The target was a BMC domain-containing protein from Vibrionaceae, a member of the family known for forming bacterial microcompartment shells.

Target sequence: MDNAIGCVELSSIARGYEVADAMVKSANVKILFHRTTCPGKFVIVVNGDIGAVSASVEHGLVAGRGEVIDHVIISNIHSDVFSAISGTTDVTKHGAFGVIETYSMAAVIEAADAAVKASDVVLMDIQLAMAIGGKGVVTLSGDVSAVQSAIELACERVKEKGVLVNQCVIANPSREIVETAI

The site consisted largely of loops, flanked by strand residues and the end of a helix. It included the target's Gly66 to His71 and Val158 to Val165 stretches, along with Ser11, Cys38, Pro39, Tyr103, Ile132, Gly133 and Lys135. The binder was a helical miniprotein of 66 residues.

Starting sequence: SRAERLRRSINIFRALVDEQRTLVGPSPESRAWLERHAEIMLANFDDPEDRARLRAAFEREIARLQ

Folding the sequences together gives this model.
Amino acid sequence: MDNAIGCVELSSIARGYEVADAMVKSANVKILFHRTTCPGKFVIVVNGDIGAVSASVEHGLVAGRGEVIDHVIISNIHSDVFSAISGTTDVTKHGAFGVIETYSMAAVIEAADAAVKASDVVLMDIQLAMAIGGKGVVTLSGDVSAVQSAIELACERVKEKGVLVNQCVIANPSREIVETAI
Amino acid sequence: SRAERLRRSINIFRALVDEQRTLVGPSPESRAWLERHAEIMLANFDDPEDRARLRAAFEREIARLQ
Repeated sequence: MDNAIGCVELSSIARGYEVADAMVKSANVKILFHRTTCPGKFVIVVNGDIGAVSASVEHGLVAGRGEVIDHVIISNIHSDVFSAISGTTDVTKHGAFGVIETYSMAAVIEAADAAVKASDVVLMDIQLAMAIGGKGVVTLSGDVSAVQSAIELACERVKEKGVLVNQCVIANPSREIVETAI
Repeated sequence: SRAERLRRSINIFRALVDEQRTLVGPSPESRAWLERHAEIMLANFDDPEDRARLRAAFEREIARLQ
């Protein structure tokens, strides 16, 4: 079952390419995503079954050595997260708006997954490797109580890793804000 | 683990300093920005000893801005 995702985030672009190559050669995984980010970060996301992803990430951590910033393995990634990483979400929802901002790409993927599993929210967007510091941002919508619960759980997970930047819940967001967040 | 959390935070902060050095250069503004993010990152930690270790490490990284 190919529902696992692994992410390795590095502080070196050249090492990132070496790590990505090692990851795909070491196990039966597909690269969903790899990207250089500003400045000098590199993020790799692979998909496969949990055994393959675990092996792939483990080899990636070895190849990355001291330049690994963060990593995550998620054994049964929520399909909405998989779609958002792949860039195939088709979402126009209204209701409360939630945002989580993290210092690592691995953490934002984990936060997104935790959020959509925790309550009846819709994942609007995951922004990986955007702008200053290569931060991660996830946006979601739903009923106010559902968004509040999802944000609370996801932020606890991100704080456990030491990488929470900020979060907010906007109970009645303007249409303009929702449209620019997509 | 606790050691992993500290190491991760230091590595992330080092990357923030490197970004400021490359894109902005040493300035009062880039130093203030880094100091602000140091406080934001420290807020993720409750243990005063961990916070003290991280603060010392972050100050060392900020010194590299020059």

All structures were modeled, so every effect on binding described here is a prediction rather than a measurement.

At the start, the binder's first helix presented Arg5, Arg8, Ile12, Leu16 and Glu19 to the target. Its second helix contributed His37, Ile40, Met41 and Asn44, followed by Phe45 in a loop. Each mutant carried substitutions in the binder and was made from, and compared with, the best design so far, called the incumbent.

The first mutant, Ser9→Gln + Glu19→Phe, was computed to be unfavorable. On the binder's first helix, Ser9 had only grazed the target's Gly162, while Glu19 had rested against target Ile132 and hydrogen-bonded to the backbone of Gly133. Phenylalanine cannot make that bond, and both substitutions added bulk. However, the mutant could not be placed reliably on the target, so the cause remained uncertain. The starting design stayed the incumbent.

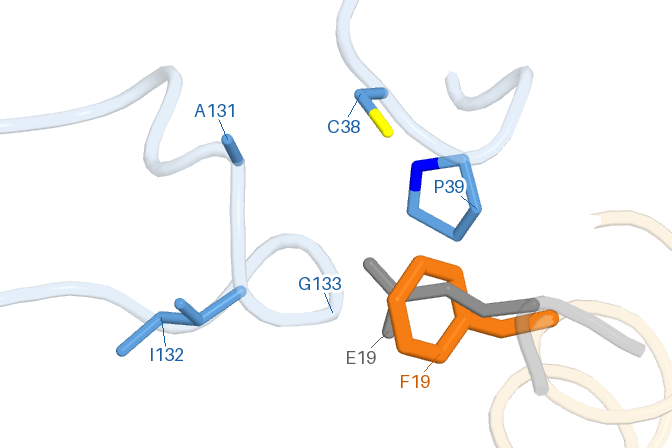
Glu19→Phe is shown near target Pro39, Ile132 and Gly133, with the old side chain gray, the new one orange and target residues blue. Dashes in these pictures mark polar contacts in a single prediction; the discussion ignores those that don't recur across predictions.

Ala15→Val was computed to be favorable and became the incumbent. Alanine, midway along the first helix, had scarcely reached the target's Lys41, whereas valine packed against it. Lysine offers a hydrocarbon stem beneath its charged tip, and valine's two additional methyl groups probably filled spare room beside it.

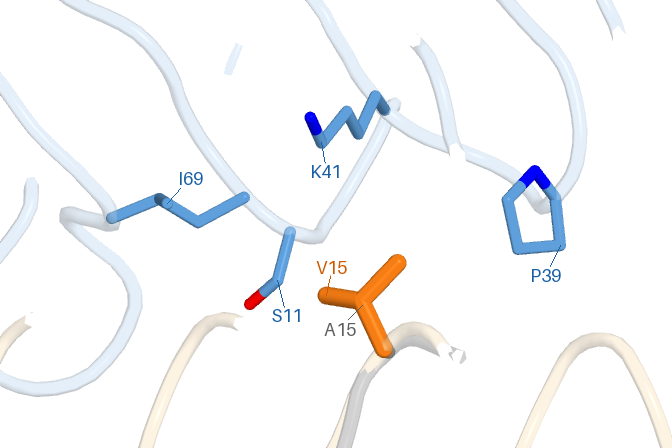
Ala15→Val is shown with target Ser11, Pro39, Lys41 and Ile69.

For Arg53→Glu, the computed effect was about neutral, and the incumbent was retained. Neither side chain made lasting contact with the target from this position on the third helix, which plausibly explained why even a charge reversal mattered so little.

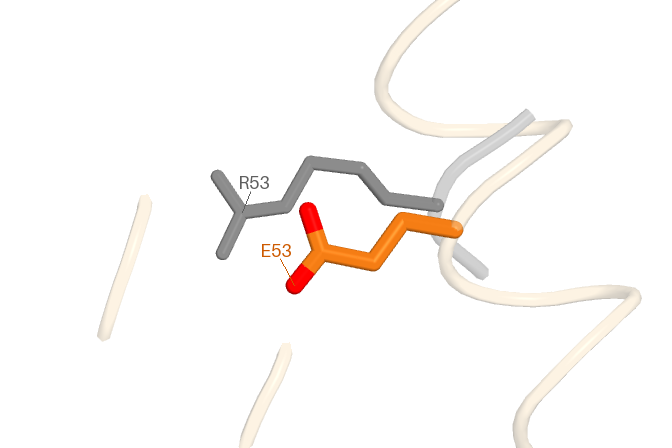
Arg53→Glu is shown with no target residue near enough to draw.

Asn44→Trp was computed to be strongly unfavorable and was discarded. From the second helix, asparagine had lain against the target's Gly162 and Leu164 and hydrogen-bonded to the backbone of Val163 and Leu164. A small amide suits exposed backbone because it can both donate and accept hydrogen bonds. No trustworthy arrangement emerged for the mutant, but the large indole ring probably could neither fit the space nor reproduce those bonds.

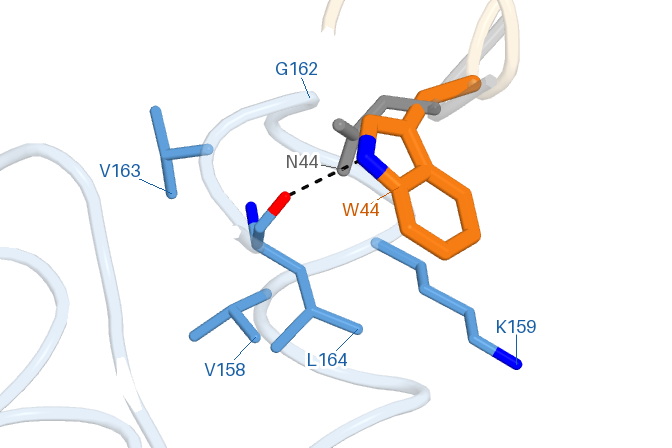
Asn44→Trp is shown beside target Gly162, Val163 and Leu164.

An unfavorable result was computed for Arg5→Met, which was not kept. Near the start of the first helix, arginine had hydrogen-bonded to the backbone of target Lys159 and Glu160 while lying along Glu160 and Lys161. Methionine preserved only the packing against Lys161. Elsewhere, binder Asn44 gained contact with target Lys159, and binder Ile40 lost target Val165. The end of a helix exposes carbonyl oxygens, so this part of the target probably preferred a positively charged hydrogen-bond donor.

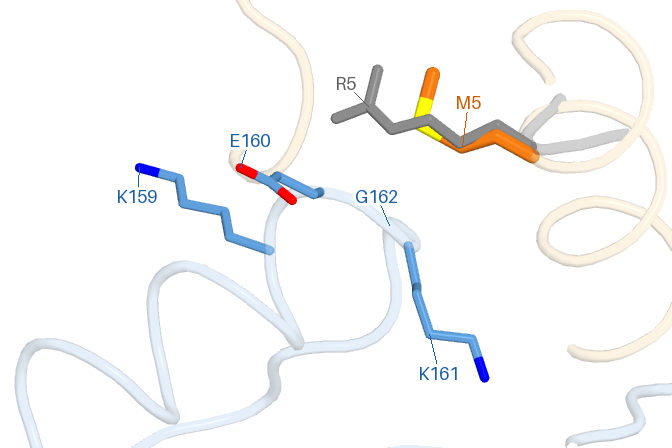
Arg5→Met is shown with target Lys159, Glu160 and Lys161.

Met41→Phe + Asn44→Ser was computed to be highly unfavorable, leaving the incumbent in place. Phenylalanine leaned on the target's Tyr103, as methionine had. Serine retained contact with target Gly162 but lost the packing against Leu164 and the backbone bonds to Val163 and Leu164. Its shorter reach was the likelier cause, although the pairing left open a cost from phenylalanine.

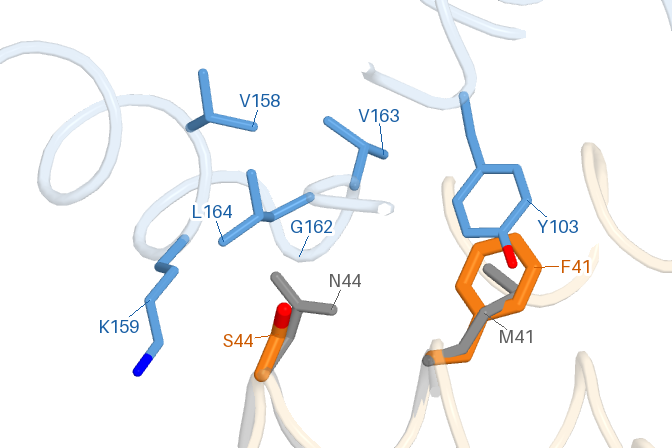
Met41→Phe and Asn44→Ser are shown with target Tyr103, Gly162, Val163 and Leu164.

The mutant Arg5→Asn + Asn44→Glu was computed to be unfavorable and was set aside. The new Asn5 still bonded to the backbone of target Glu160, but not to that of Lys159. Glu44 lay against target Lys159 and Gly162 without asparagine's backbone bonds, consistent with a carboxylate being unable to donate a hydrogen bond. Binder Arg8 also lost its bond to target Lys161, and binder Ile12 lost contact with target Ile69 and Val163. Either substitution could have unsettled this end of the interface.

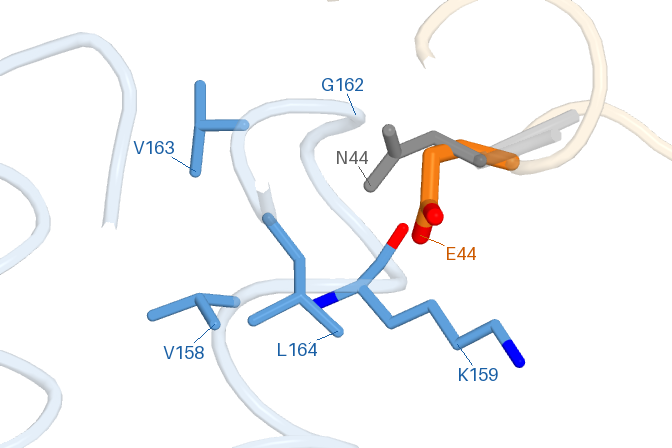
Asn44→Glu is shown near target Lys159, Gly162, Val163 and Leu164.

Together, Glu19→Gly + His37→Asp were computed to be favorable, and both were carried forward. Glycine gave up glutamate's bond to the backbone of target Gly133 and only brushed Pro39 and Ile132, against which glutamate had packed. On the second helix, aspartate maintained histidine's hydrogen bond and packing with target Tyr103. Binder Trp33 lost its contact with target Ile132. A carboxylate might have been a better partner for the tyrosine hydroxyl, but the contacts themselves did not explain the gain.

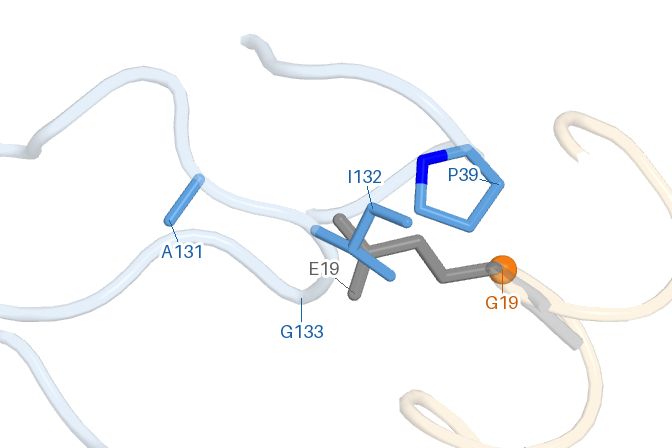
Glu19→Gly is shown with target Pro39, Ala131, Ile132 and Gly133.

A favorable effect was computed for Asn11→Leu + Gln20→Tyr, making this mutant the incumbent. The original first-helix amides had made only glancing contacts, Asn11 with target Val68 and Gln20 with target Ile132. Leucine now settled against the target's Glu67 and Ile69, and tyrosine against its Ile132. In addition, binder Arg7 gained a bond to the backbone of target Val68, while binder Arg8 gained both packing and a backbone bond with target Ile69. The larger nonpolar surfaces may have seated the helix more closely, though neither substitution could be credited alone.

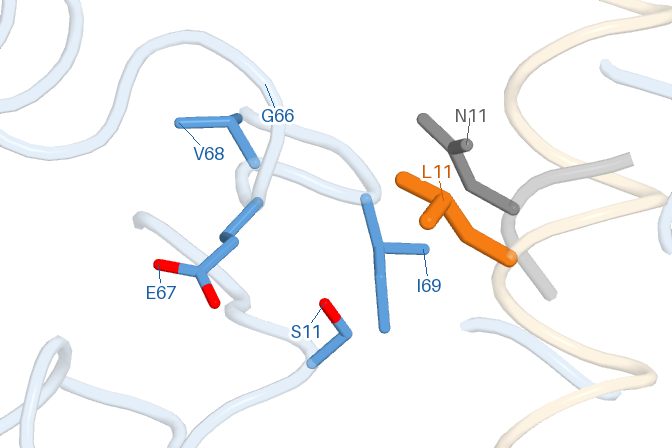
Asn11→Leu is shown beside target Glu67, Val68 and Ile69.

Arg7→Leu + Arg8→Lys was computed to be strongly unfavorable and was rejected. Leucine lost the bond to target Val68 and found no stable replacement contact. Lysine preserved the salt bridge with target Asp70 and packing against Ile69 and Asp70, but lost the backbone bonds to Ile69 and Lys161 and the packing against Lys161 and Val163. Its positive charge also sat near that of target Lys161, and binder Leu11 lost contact with target Ile69. Keeping the salt bridge was therefore insufficient in this pair. Arginine's broad guanidinium group can donate hydrogen bonds in several directions, which probably suited it to bridging separate stretches of backbone.

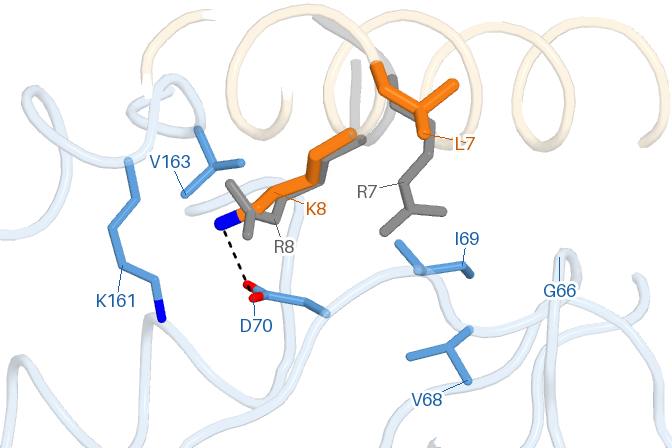
Arg7→Leu and Arg8→Lys are shown with target Val68, Ile69, Asp70 and Lys161.

Ile40→Thr was computed to be essentially neutral, so isoleucine stayed. Both residues packed against the target's Tyr103 and Val165 from the second helix. Threonine is smaller and more polar but shares isoleucine's branching at the beta carbon, which apparently preserved enough of the fit.

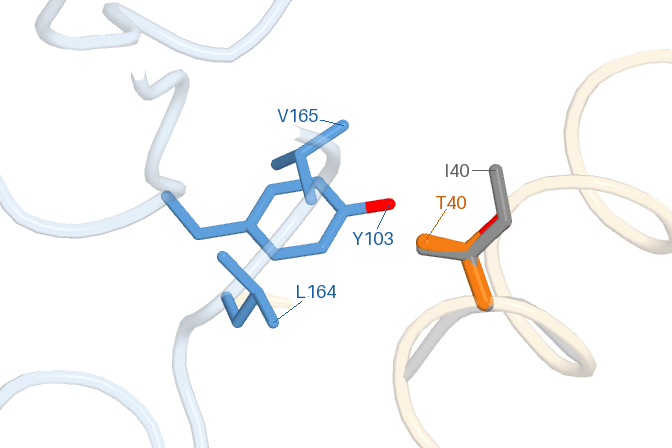
Ile40→Thr is shown with target Tyr103, Leu164 and Val165.

With Asp37→Val + Ile40→Met, the computed outcome was very unfavorable, and neither was adopted. Valine could not hydrogen-bond to target Tyr103 and hardly reached it, while methionine only skimmed target Tyr103 and Val165. Binder Leu16 also lost its packing against the tyrosine, and binder Val15 exchanged target Gly133 for Pro39. The pair seemed to loosen the whole cluster around the tyrosine, although their separate shares were unknown.

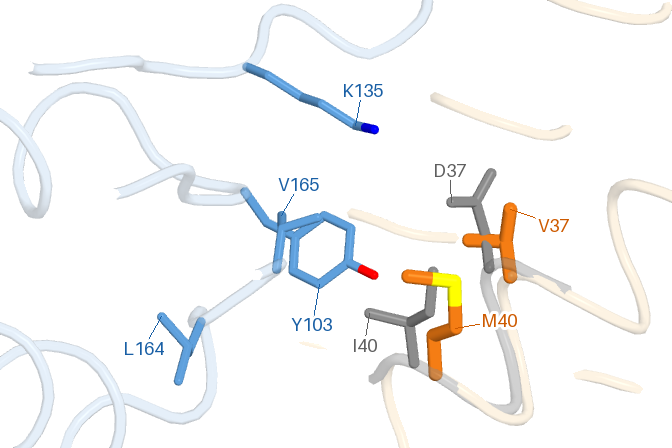
Asp37→Val and Ile40→Met are shown near target Tyr103, Lys135 and Val165.

Ile12→Val + Val15→Ala was computed to be unfavorable, and the incumbent stood. At position 12, valine kept contact with target Tyr103 but no longer reached Ile69. Binder Val15 had by then been resting against target Ser11, Lys41 and Gly133, of which alanine retained only Lys41. Binder Ser9 gained a backbone bond to target Gly162, while binder Arg8 lost its bond to target Ile69. Trimming both side chains probably left the interface underfilled, in agreement with the earlier advantage of valine at position 15.

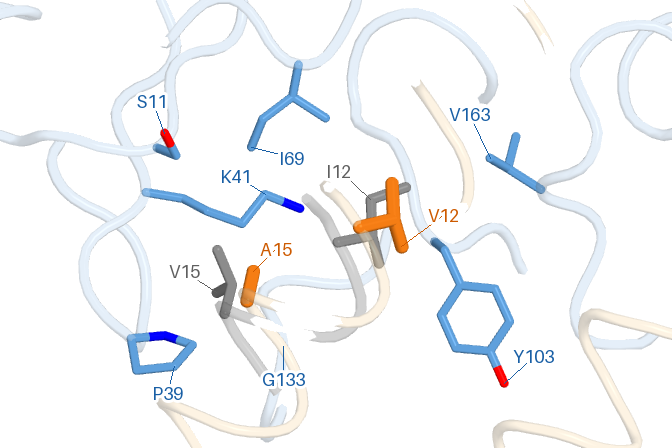
Ile12→Val and Val15→Ala are shown with target Ser11, Lys41, Ile69, Tyr103 and Gly133.

Little change was computed for Glu4→Asp + Asp18→Leu, and the pair was not retained. Shortening residue 4 removed a faint contact with target Ile69, while Leu18 packed against target Pro39, which aspartate had only grazed. These first-helix changes may have been minor or may have offset each other. An added hydrophobic contact did not guarantee better predicted binding.

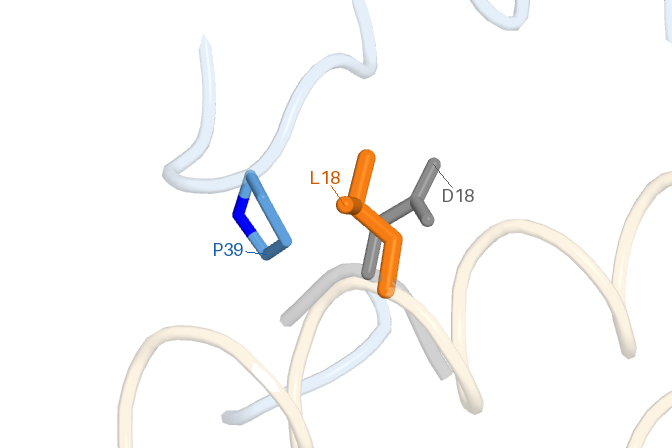
Asp18→Leu is shown beside target Pro39.

Ala43→Asp was computed to be roughly neutral and left the incumbent unchanged. Both second-helix residues only just met the target's Lys159. Aspartate formed no salt bridge with it, suggesting that an opposite charge nearby offered little without suitable geometry.

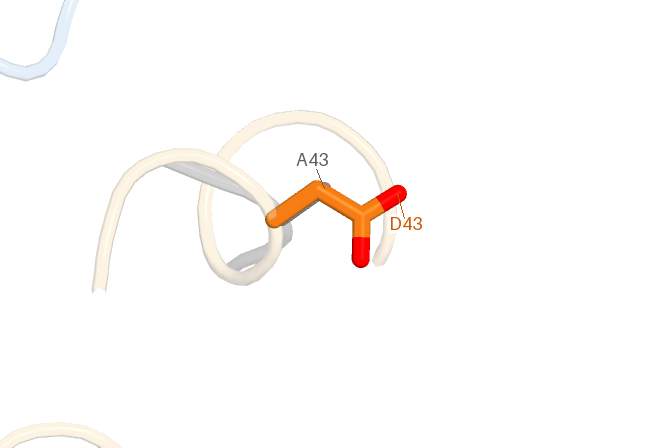
Ala43→Asp is shown without target residues, none being close enough to draw.

The pair Leu23→Glu + Met41→Leu was computed to be favorable and gave a new incumbent. On the first helix, Glu23 kept leucine's contact with target Ile132 but lost that with Cys38. On the second, Leu41 lay against target Tyr103 as methionine had. Binder Val15 also lost contact with target Gly133, so the contacts offered no clear reason for the improvement. Glutamate might have suited a partly exposed position, or the less flexible leucine might have been easier to order against the ring.

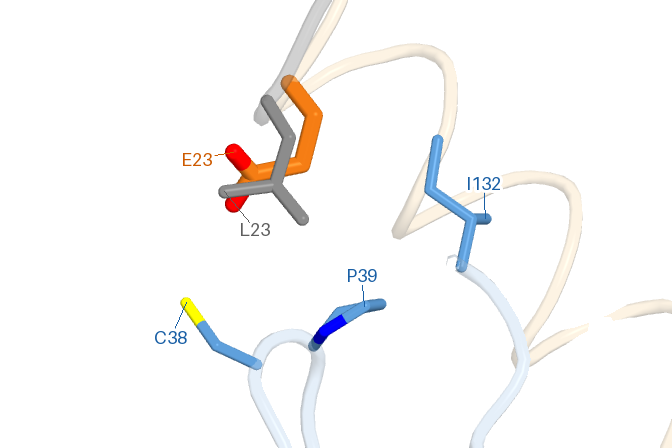
Leu23→Glu is shown with target Cys38, Pro39 and Ile132.

Leu11→Arg + Ala43→Phe was computed to be unfavorable and was dropped. Where leucine had packed against target Glu67 and Ile69, arginine lay against Val68 and Ile69 and bonded to their backbone. Binder Arg7 and Arg8 lost their own bonds to those same residues, suggesting competition for partners, and binder Arg5 lost contact with target Lys161. Phe43, like alanine, remained at the fringe of target Lys159. New packing by binder Ile12, Glu23 and Asp37, against target Val163, Cys38 and Tyr103 respectively, did not compensate.

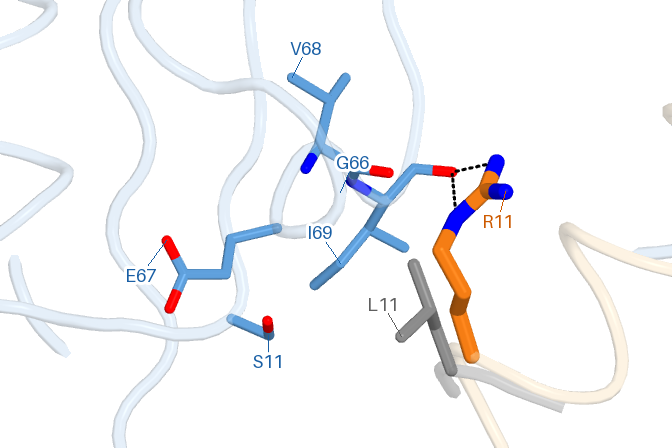
Leu11→Arg is shown near target Glu67, Val68 and Ile69.

The best design overall carried Asn11→Leu + Ala15→Val + Glu19→Gly + Gln20→Tyr + Leu23→Glu + His37→Asp + Met41→Leu. It was computed to be far more favorable than the starting design, and its interface was predicted with confidence.

Final sequence: SRAERLRRSILIFRVLVDGYRTEVGPSPESRAWLERDAEILLANFDDPEDRARLRAAFEREIARLQ

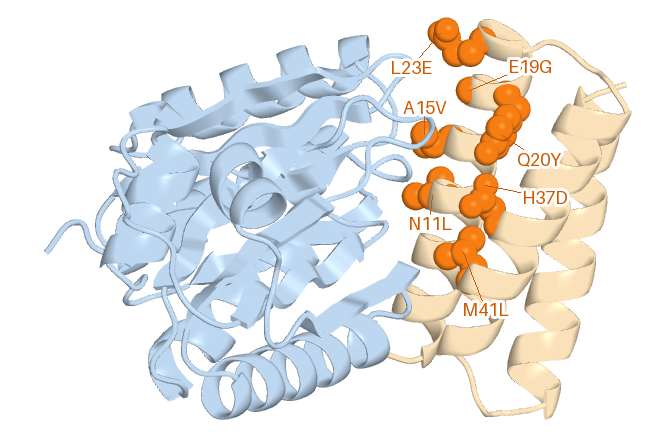
The final complex is shown with the target pale blue, the binder pale orange and the side chains that differ from the start as orange spheres.

Against this target, the predictions favored a binder that hydrogen-bonded to exposed backbone. Binder Arg5 reached target Glu160, binder Arg7 reached target Val68, and binder Arg8 spanned target Ile69 and Lys161 while pairing with Asp70. The compact amide of binder Asn44 matched the backbone of target Val163 and Leu164. Single substitutions supported the choices at positions 5 and 44, whereas 7 and 8 were tested only together.

The predictions also favored close nonpolar packing along the binder's first helix, with Leu11 and Ile12 against target Ile69, valine rather than alanine at 15, and binder Leu16 and Tyr20 against target Ile132. Around target Tyr103, the preferred binder offered a hydrogen-bonding residue such as aspartate at 37, a beta-branched residue at 40 and leucine at 41. Its Gly19 and Glu23 arrived in favorable pairs, but their individual value was unresolved, and charge changes at 43 and 53 made little difference. The changes to avoid, as far as the models showed, were replacing the binder's backbone-binding arginines or Asn44, shrinking positions 12 and 15 together, loosening the cluster around target Tyr103, and probably adding a competing arginine at binder position 11.